The target is a nuclear transport factor 2 family protein from Kineosporia.

Target sequence: MTTDLTTDHTTTLTALEARIQRLEDRAAIVDVVISYAAAIDRRDWDTWSSLFTDQVHVDFSEAGLPAADFPREQFVGFARQGLDPWPATQHLSPNHQVVIDGDEAVCYSSMYAQHHTEQGDYVMRGSYDNHLVRTANGWKIARLVQHVSWLEGDPRMATSS

Starting binder sequence: MSYRDKIFELLEEGKISIYVFMYAMDDDAFDEDDLQEIYNEFVKGNLSKDESLEYIKKFKASK

A model of the two together, with the target as the first chain:
């Protein structure tokens, strides 16, 4: 029996590289979902904007808004206008479940979106399905679907007078 | 500049709410002629943010 040690090492290195790539892809996808929540609470709109493709589909229909397609800068403008009135927010998006198919992925997460004023809070509880694509600049969110389990408080508390 | 872009400028200027903006971005509900009519009504300056929301909801329902 003759074994080609050069072929065995090349095959093993190729297999190890593929395994490492899958682990790196999963980590990068989860980091995008984590960064969505962390950057918005810091009002780091540059980092938050960088998480999306140039065109993004947003489905907030379970919260009573129609689904829509946005240029990225218009979605960021929408988010900025919605969050800036709140003195404080805290978004938690844990429980990541990632499915990768080549250059596309879906990441499920919980959604615990808290908005605070001295007069009261508005809290959304539910989940996100984030659909991501691999780009030259990393994994980016191309489609965001929000599912609402229940809401507490007044979404207009920070703009009520 | 499209009327979607013009309506986004109204949002940035604080003249419409995020809810009005999101309704206006519904491609299934509004074409460019619809958005022109909506925009022209909003720039008259006669509607509050709540009245603008009721206006665009009624516009959609009439489709």
């Amino acid at each position: 029996m003759t074994t080609d040690l050069t072929t065995d090492h090349t095959t093993t290195l190729t297999a190890l590289e593929a395994r490492i790539q899958r682990l790196e892809d999963r980590a990068a996808i989860v980091d995008v979902v984590i960064s969505y929540a962390a950057a918005i609470d810091r009002r780091d709109w540059d980092t938050w904007s960088s998480l999306f493709t140039d065109q993004v589909h947003v489905d907030f229909s379970e919260a009573g808004l129609p689904a829509a397609d946005f240029p990225r800068e218009q979605f960021v403008g929408f988010a900025r206008q919605g969050l800036d009135p709140w003195p404080a927010t805290q978004h938690l998006s844990p429980n990541h479940q990632v499915v990768i198919d080549g250059d596309e992925a879906v990441c499920y997460s919980s959604m615990y979106a808290q908005h605070h004023t001295e007069q009261g809070d508005y809290v959304m509880r539910g989940s996100y399905d984030n659909h991501l694509v691999r780009t030259a600049n990393g994994w980016k969110i191309a489609r965001l679907v929000q599912h609402v389990s229940w809401l507490e408080g007044d979404p207009r508390m920070a703009t009520s007078s | 500049m499209s009327y979607r872009d013009k309506i986004f400028e109204l949002l940035e200027e604080g003249k419409i709410s995020i809810y009005v903006f999101m309704y206006a971005m519904d491609d299934d509900a509004f074409d460019e002629d619809d958005l022109q009519e909506i925009y022209n009504e909003f720039v008259k300056g006669n509607l509050s943010k709540d009245e603008s929301l009721e206006y665009i909801k009624k516009f959609k329902a009439s489709k």

All structures and binding changes described here are computed predictions, and none has been confirmed by measurement.

Trial 1 makes the edit Y19→D in the starting design, which serves as the first baseline. Here's the deal with this variant: it is predicted to bind the target worse. Y19, in the binder's second helix, rests against the target's L65 and R156. Aspartate might seem a good partner for arginine, but it gives up the broad aromatic surface, and the variant finds no reliable docking position.

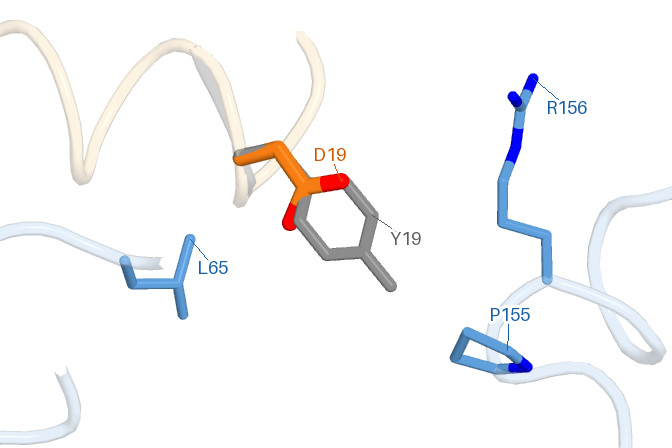
Y19→D is overlaid on the baseline pose near target L65, P155 and R156, with the old side chain in gray, the new one in orange and target residues in blue. Dashes in these pictures mark polar contacts in a single prediction; a bond that most other predictions lack is treated as absent in the text.

Trial 2 combines L11→I/Y19→F/Y23→L/D50→A. The predicted binding outlook is negative. In the baseline, L11 lies against target Q81, Y19 against L65 and R156, and Y23 against P66, while D50 forms a salt bridge with R156. The edits remove a charge, two hydroxyls and a ring together. The binder's placement becomes uncertain, and no single edit can be blamed.

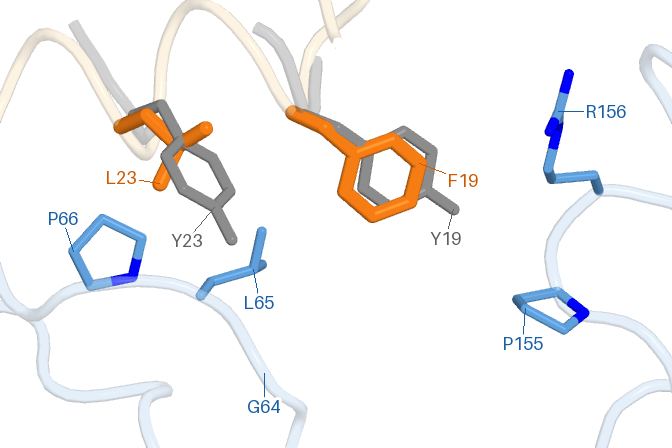
Y19→F and Y23→L are overlaid on the baseline pose beside target G64, L65, P66, P155 and R156.

Trial 3 applies D5→H/L11→Y/D26→M/K60→Y, and its modelled affinity falls below the baseline's. Binder D5 originally hydrogen-bonds to target Q74, L11 meets Q81, D26 lies on P66, and binder K60 only grazes that proline. Three charged side chains are replaced and a leucine is enlarged. With no dependable model of the resulting complex, their effects cannot be separated.

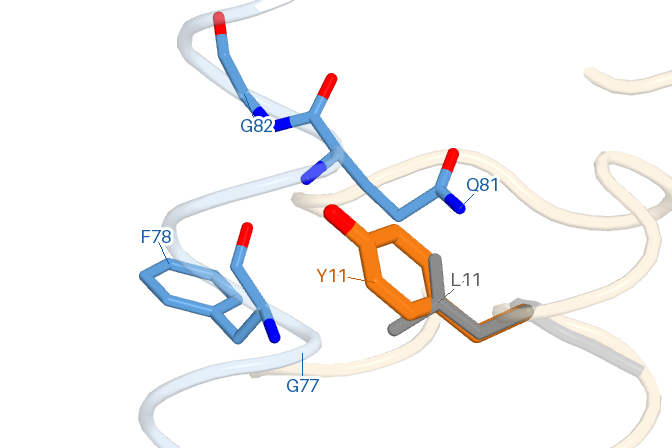
L11→Y is overlaid on the baseline pose near target G77, F78, Q81 and G82.

When F8→V is applied in trial 4, contact with the target is expected to weaken. F8 extends from the binder's first helix onto Q74 and G77 of a target helix. Glycine has no side chain, so it leaves an open patch that a flat ring can cover. Valine is probably too short to do this, and the variant has no well-defined binding position.

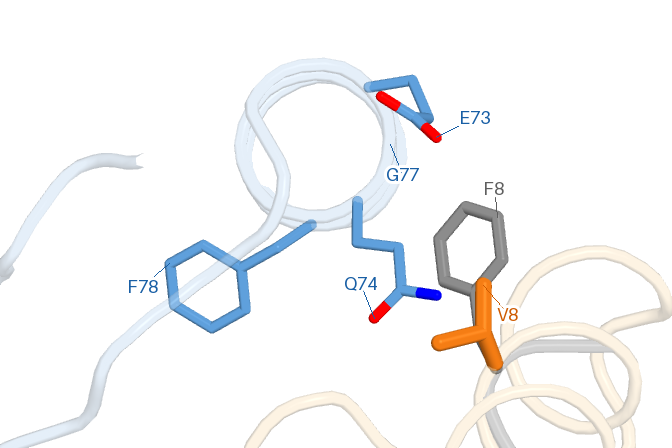
F8→V is overlaid on the baseline pose facing target E73, Q74, G77 and F78.

Trial 5 tests I18→L, and the variant is predicted to bind less well. I18, in the binder's second helix, presses against target F78, Q81 and G82. Leucine keeps the same volume and hydrophobicity but branches farther from the backbone, and it yields no trustworthy pose. Rearranging the same bulk apparently does not help here.

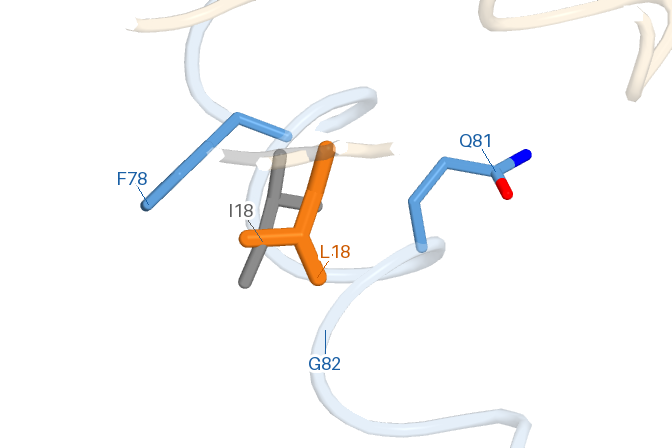
I18→L is shown with target F78, Q81 and G82.

Trial 6 makes the edit F21→M, for which the computed outlook is unfavorable. Binder F21 sits against the target's F70 and F78, forming an aromatic cluster. Methionine is also hydrophobic, but its flexible chain lacks a ring's rigid face. That may be why the variant does not settle into a clear position.

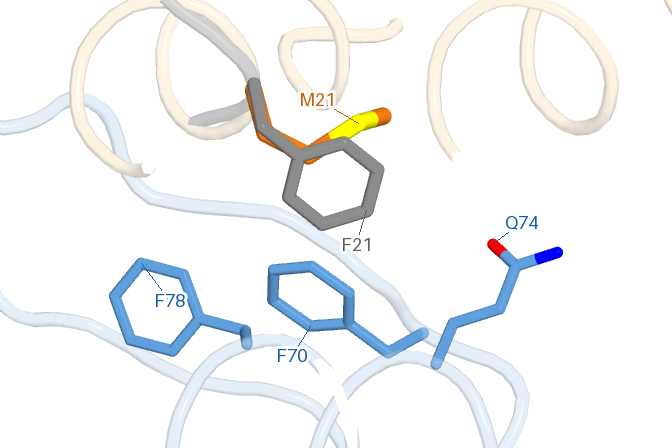
F21→M is overlaid on the baseline pose among target F70, Q74 and F78.

Trial 7 combines F8→D/Y19→R/F21→Y/D26→A, and predicted affinity is diminished. The edits put a negative charge where F8 covers target Q74 and G77, and a positive one where Y19 meets L65 and R156. They also add a hydroxyl near target F70 and F78 and shorten the side chain on P66. Any of these could contribute, and the docking is too uncertain to say which.

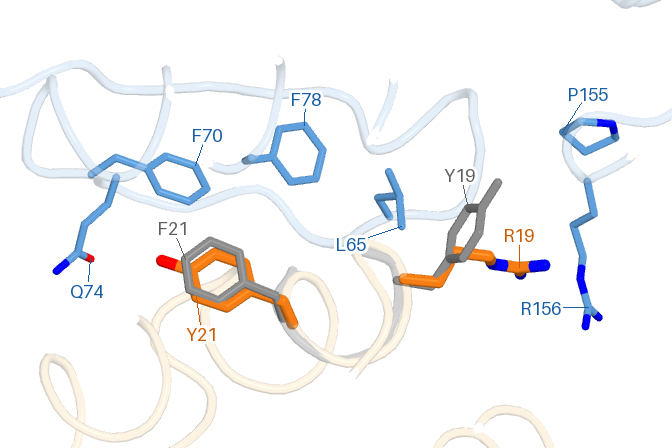
Y19→R and F21→Y are overlaid on the baseline pose with target L65, F70, Q74, F78, P155 and R156.

With I18→A in trial 8, binding is predicted to strengthen greatly. Where isoleucine touches target F78, Q81 and G82, alanine touches only F78, but the interface improves around it. Binder L11 now reaches F78, binder E12 forms a salt bridge with target R80, and binder D27 no longer sits close to the like-charged target D69.

A plausible reading is that isoleucine, like leucine, is too bulky to let the binder seat well against the target helix. A residue can make many contacts and still be in the way. I18→A is carried forward in the new baseline.

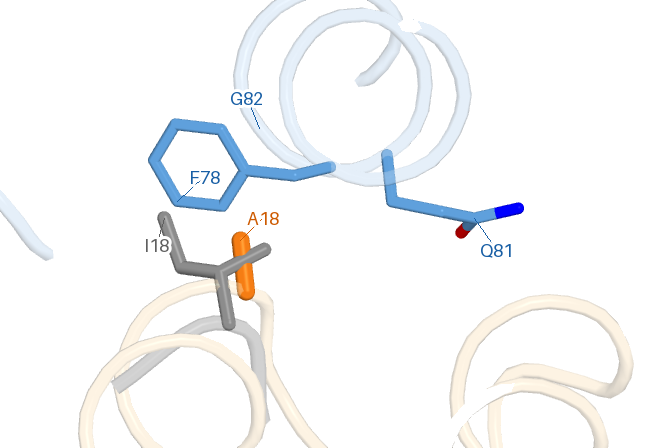
I18→A is shown with target F78, Q81 and G82.

Trial 9 tries F21→M on this new baseline, and the variant is predicted to bind far worse. The ring against target F70 and F78 is again lost, and again no convincing complex emerges. The same direction on two backgrounds suggests that the aromatic side chain itself matters.

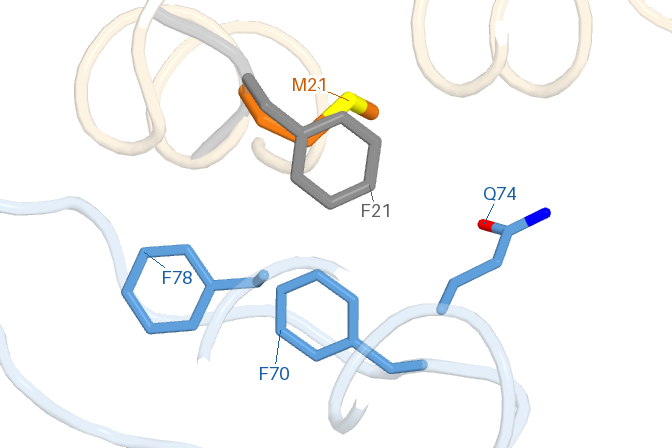
F21→M is overlaid on the pose of the A18 baseline near target F70, Q74 and F78.

Trial 10 makes the edit A18→Q, and the modelled binding outlook is negative. Glutamine keeps alanine's contact with target F78, hydrogen-bonds to that residue's backbone and reaches G82. However, the salt bridge from binder E12 to target R80 disappears, and binder D27 returns to the vicinity of target D69. The added hydrogen bond apparently does not repay the cost of extra bulk at position 18.

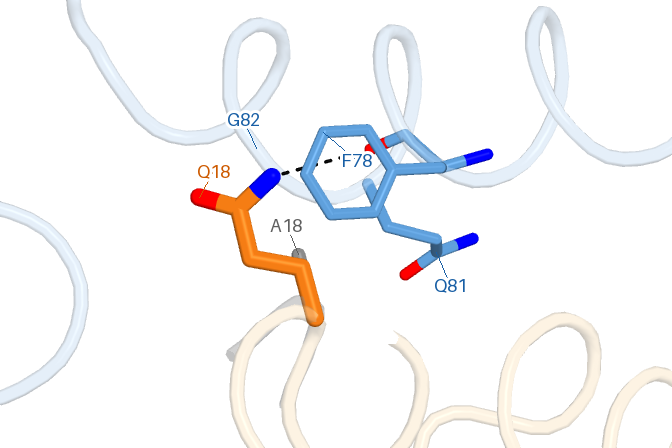
A18→Q is shown with target F78, Q81 and G82.

Trial 11 applies A18→Q/M22→Q/K49→A/D50→Y, and computed affinity drops far below the baseline's. A18 normally touches target F78, and M22 nestles among F60, L65, F70 and F78. K49 only brushes the target's tail at T159 and S161, while D50 pairs with R156. The variant cannot be placed reliably. Polar glutamine in the hydrophobic site of M22 is a reasonable suspect, but that edit is not tested alone.

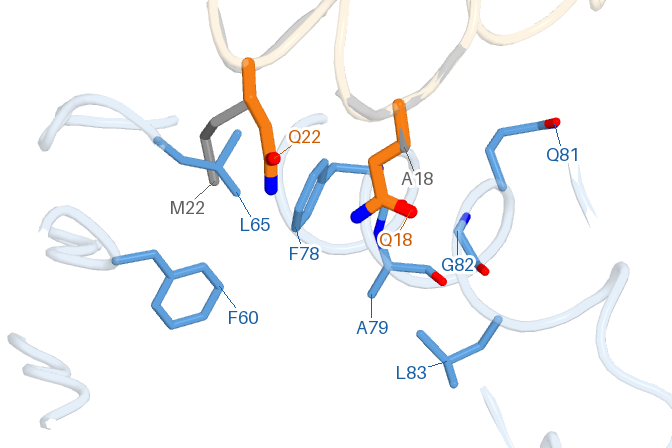
M22→Q and A18→Q are overlaid on the baseline pose with target F60, L65, F78, A79, Q81, G82 and L83.

When Y19→R is applied in trial 12, the interaction is expected to weaken sharply. In this baseline, Y19 lies against target L65 and P155. Arginine brings a long, positively charged side chain to this nonpolar surface, not far from the target's own R156. Repulsion is a possible cause, although the variant's placement is too doubtful to show it.

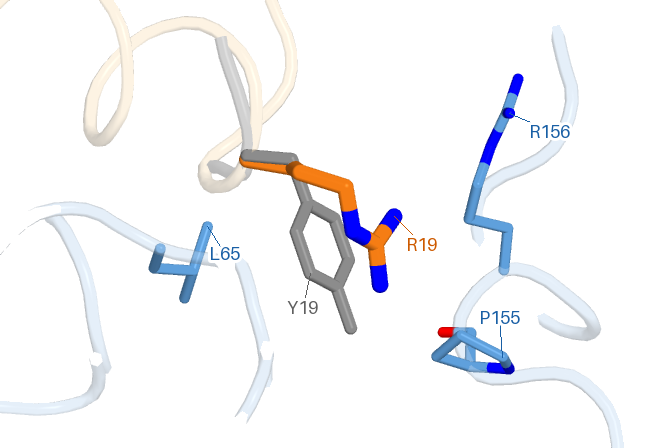
Y19→R is overlaid on the baseline pose near target L65, P155 and R156.

Trial 13 tests M22→F, and this variant is predicted to bind the target better. Phenylalanine keeps methionine's contacts with target F60, L65, F70 and F78, and extends to V58 and P66. The ring appears to fill this hydrophobic hollow more completely.

The gain comes even though binder L11 loses target F78, the salt bridge between binder E12 and target R80 breaks, and binder D27 is again near target D69. Central packing seems to outweigh these changes. The baseline now carries I18→A/M22→F.

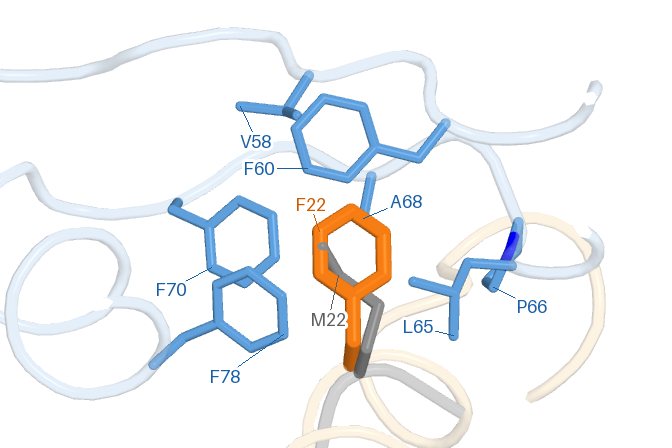
M22→F is shown among target V58, F60, L65, P66, A68, F70 and F78.

Trial 14 makes the edit Y23→W, and the predicted outlook is strongly negative. Binder Y23 rests on P66 in a target loop, whereas tryptophan only skims G64, L65 and P66. In this setting the larger ring seems unable to lie snugly against the loop.

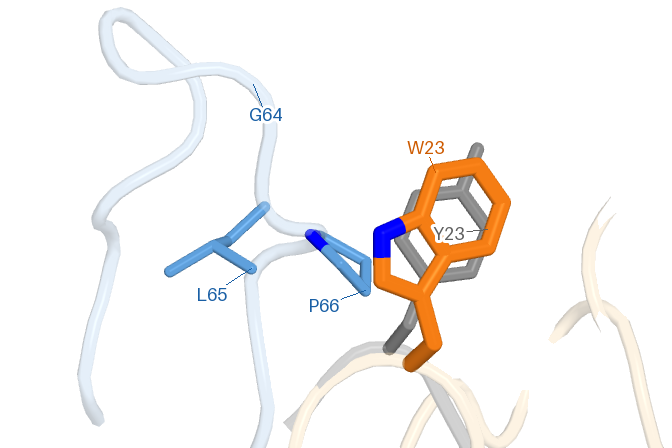
Y23→W is shown beside target G64, L65 and P66.

Trial 15 applies Y19→R to the baseline containing F22, and modelled affinity is greatly reduced. Tyrosine's contact with target L65 gives way to a complex with no clear arrangement. Better packing at position 22 does not make arginine acceptable, which again fits a poor match with the region around target R156.

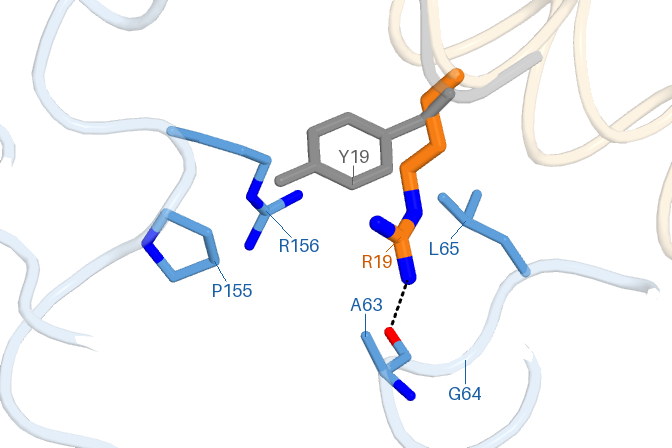
Y19→R is shown with target A63, G64, L65, P155 and R156.

With D50→N in trial 16, binding is expected to stay about the same. D50, in the binder's fourth helix, forms a salt bridge with target R156, while neutral asparagine makes only glancing contact. Meanwhile, binder E12 regains its salt bridge with target R80. Either one pair compensates for the other or neither contributes much. The baseline is unchanged.

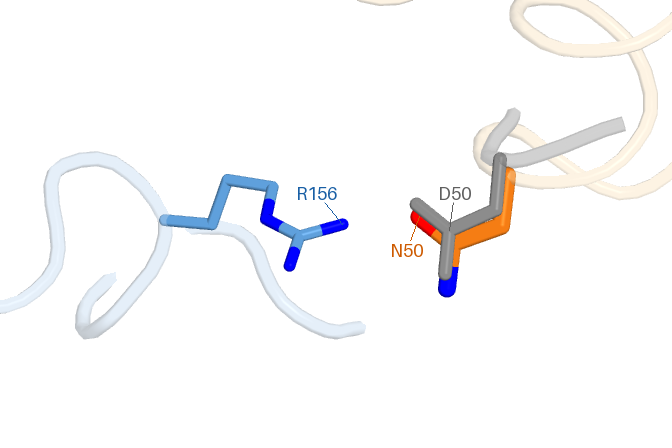
D50→N is shown with target R156.

Trial 17 tests D50→E, and the variant is predicted to bind about as well as the baseline. Glutamate keeps the negative charge on a longer side chain, yet holds no lasting contact with the target. The bridge to target R156 is lost with no new contact to replace it, which suggests that it is dispensable. The baseline again stays as it is.

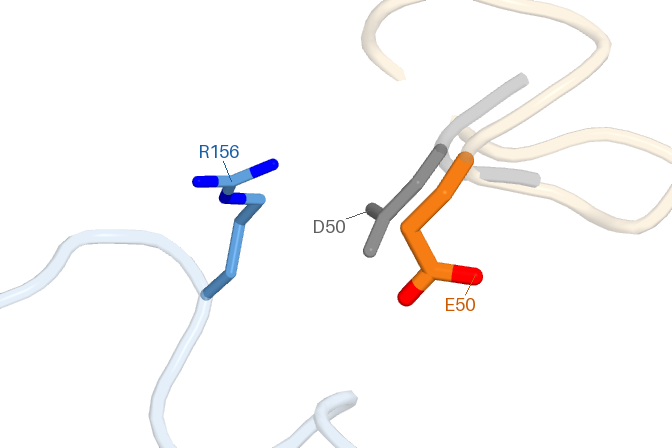
D50→E is shown with target R156.

Trial 18 combines Y19→D/V20→A/Y23→W/D50→N, and the computed binding outlook is positive. D19 retains tyrosine's contact with target L65. W23 now lies on P66, as tyrosine does, and adds a hydrogen bond to the backbone of target G64. Position 20 has no steady target contact before or after, and N50 gives up the bridge to R156. Elsewhere, binder E12 pairs with target R80, and binder D27 is clear of target D69.

On their own, Y19→D is predicted to hurt the starting design, Y23→W to hurt the current baseline badly, and D50→N to change little. Perhaps the smaller residues at 19 and 20 give tryptophan room to settle, but no variant isolates that effect. The credit belongs to the combination, and all four edits are carried forward.

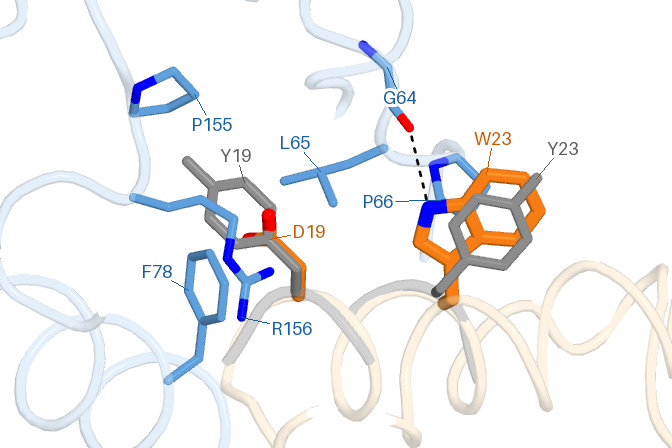
Y19→D and Y23→W are shown with target G64, L65, P66, F78, P155 and R156.

The best design overall carries I18→A/Y19→D/V20→A/M22→F/Y23→W/D50→N. It is predicted to bind far better than the starting design, and its interface is modelled with confidence.

Final binder sequence: MSYRDKIFELLEEGKISADAFFWAMDDDAFDEDDLQEIYNEFVKGNLSKNESLEYIKKFKASK

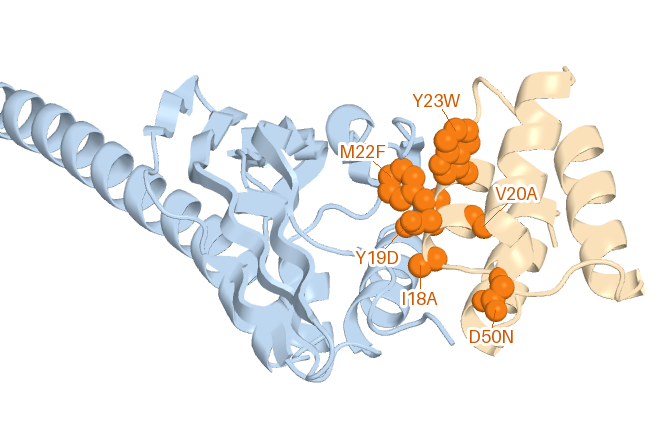
The whole final complex is shown with the target in pale blue, the binder in pale orange and the side chains that differ from the start as orange spheres.

For this target, the predictions favor a binder whose second helix presents aromatic rings to a hydrophobic patch. Phenylalanine at binder position 22 fills the hollow formed by target V58, F60, L65, P66, F70 and F78. Another at 21 lies against F70 and F78, with binder M25 also covering F70. Position 18, facing target F78 and Q81, does best with a small side chain, as alanine outperforms both isoleucine and glutamine.

The binder's first helix runs along the target helix, where the models prefer the ring of F8 over target Q74 and G77, with binder L11 against Q81. Polar contacts border this surface: binder R4 hydrogen-bonds to the backbone of target D69, R4 and D5 both bond to target Q74, and binder E12 pairs with target R80. At the target's G64 to P66 loop, binder position 23 takes tyrosine, or tryptophan when accompanied by D19, A20 and N50. The salt bridge from binder position 50 to target R156 appears optional.

The predictions argue against bulk at binder position 18, valine at 8, methionine at 21 and arginine at 19. They also caution against introducing D19 or W23 alone, since each is favored only as part of the combination.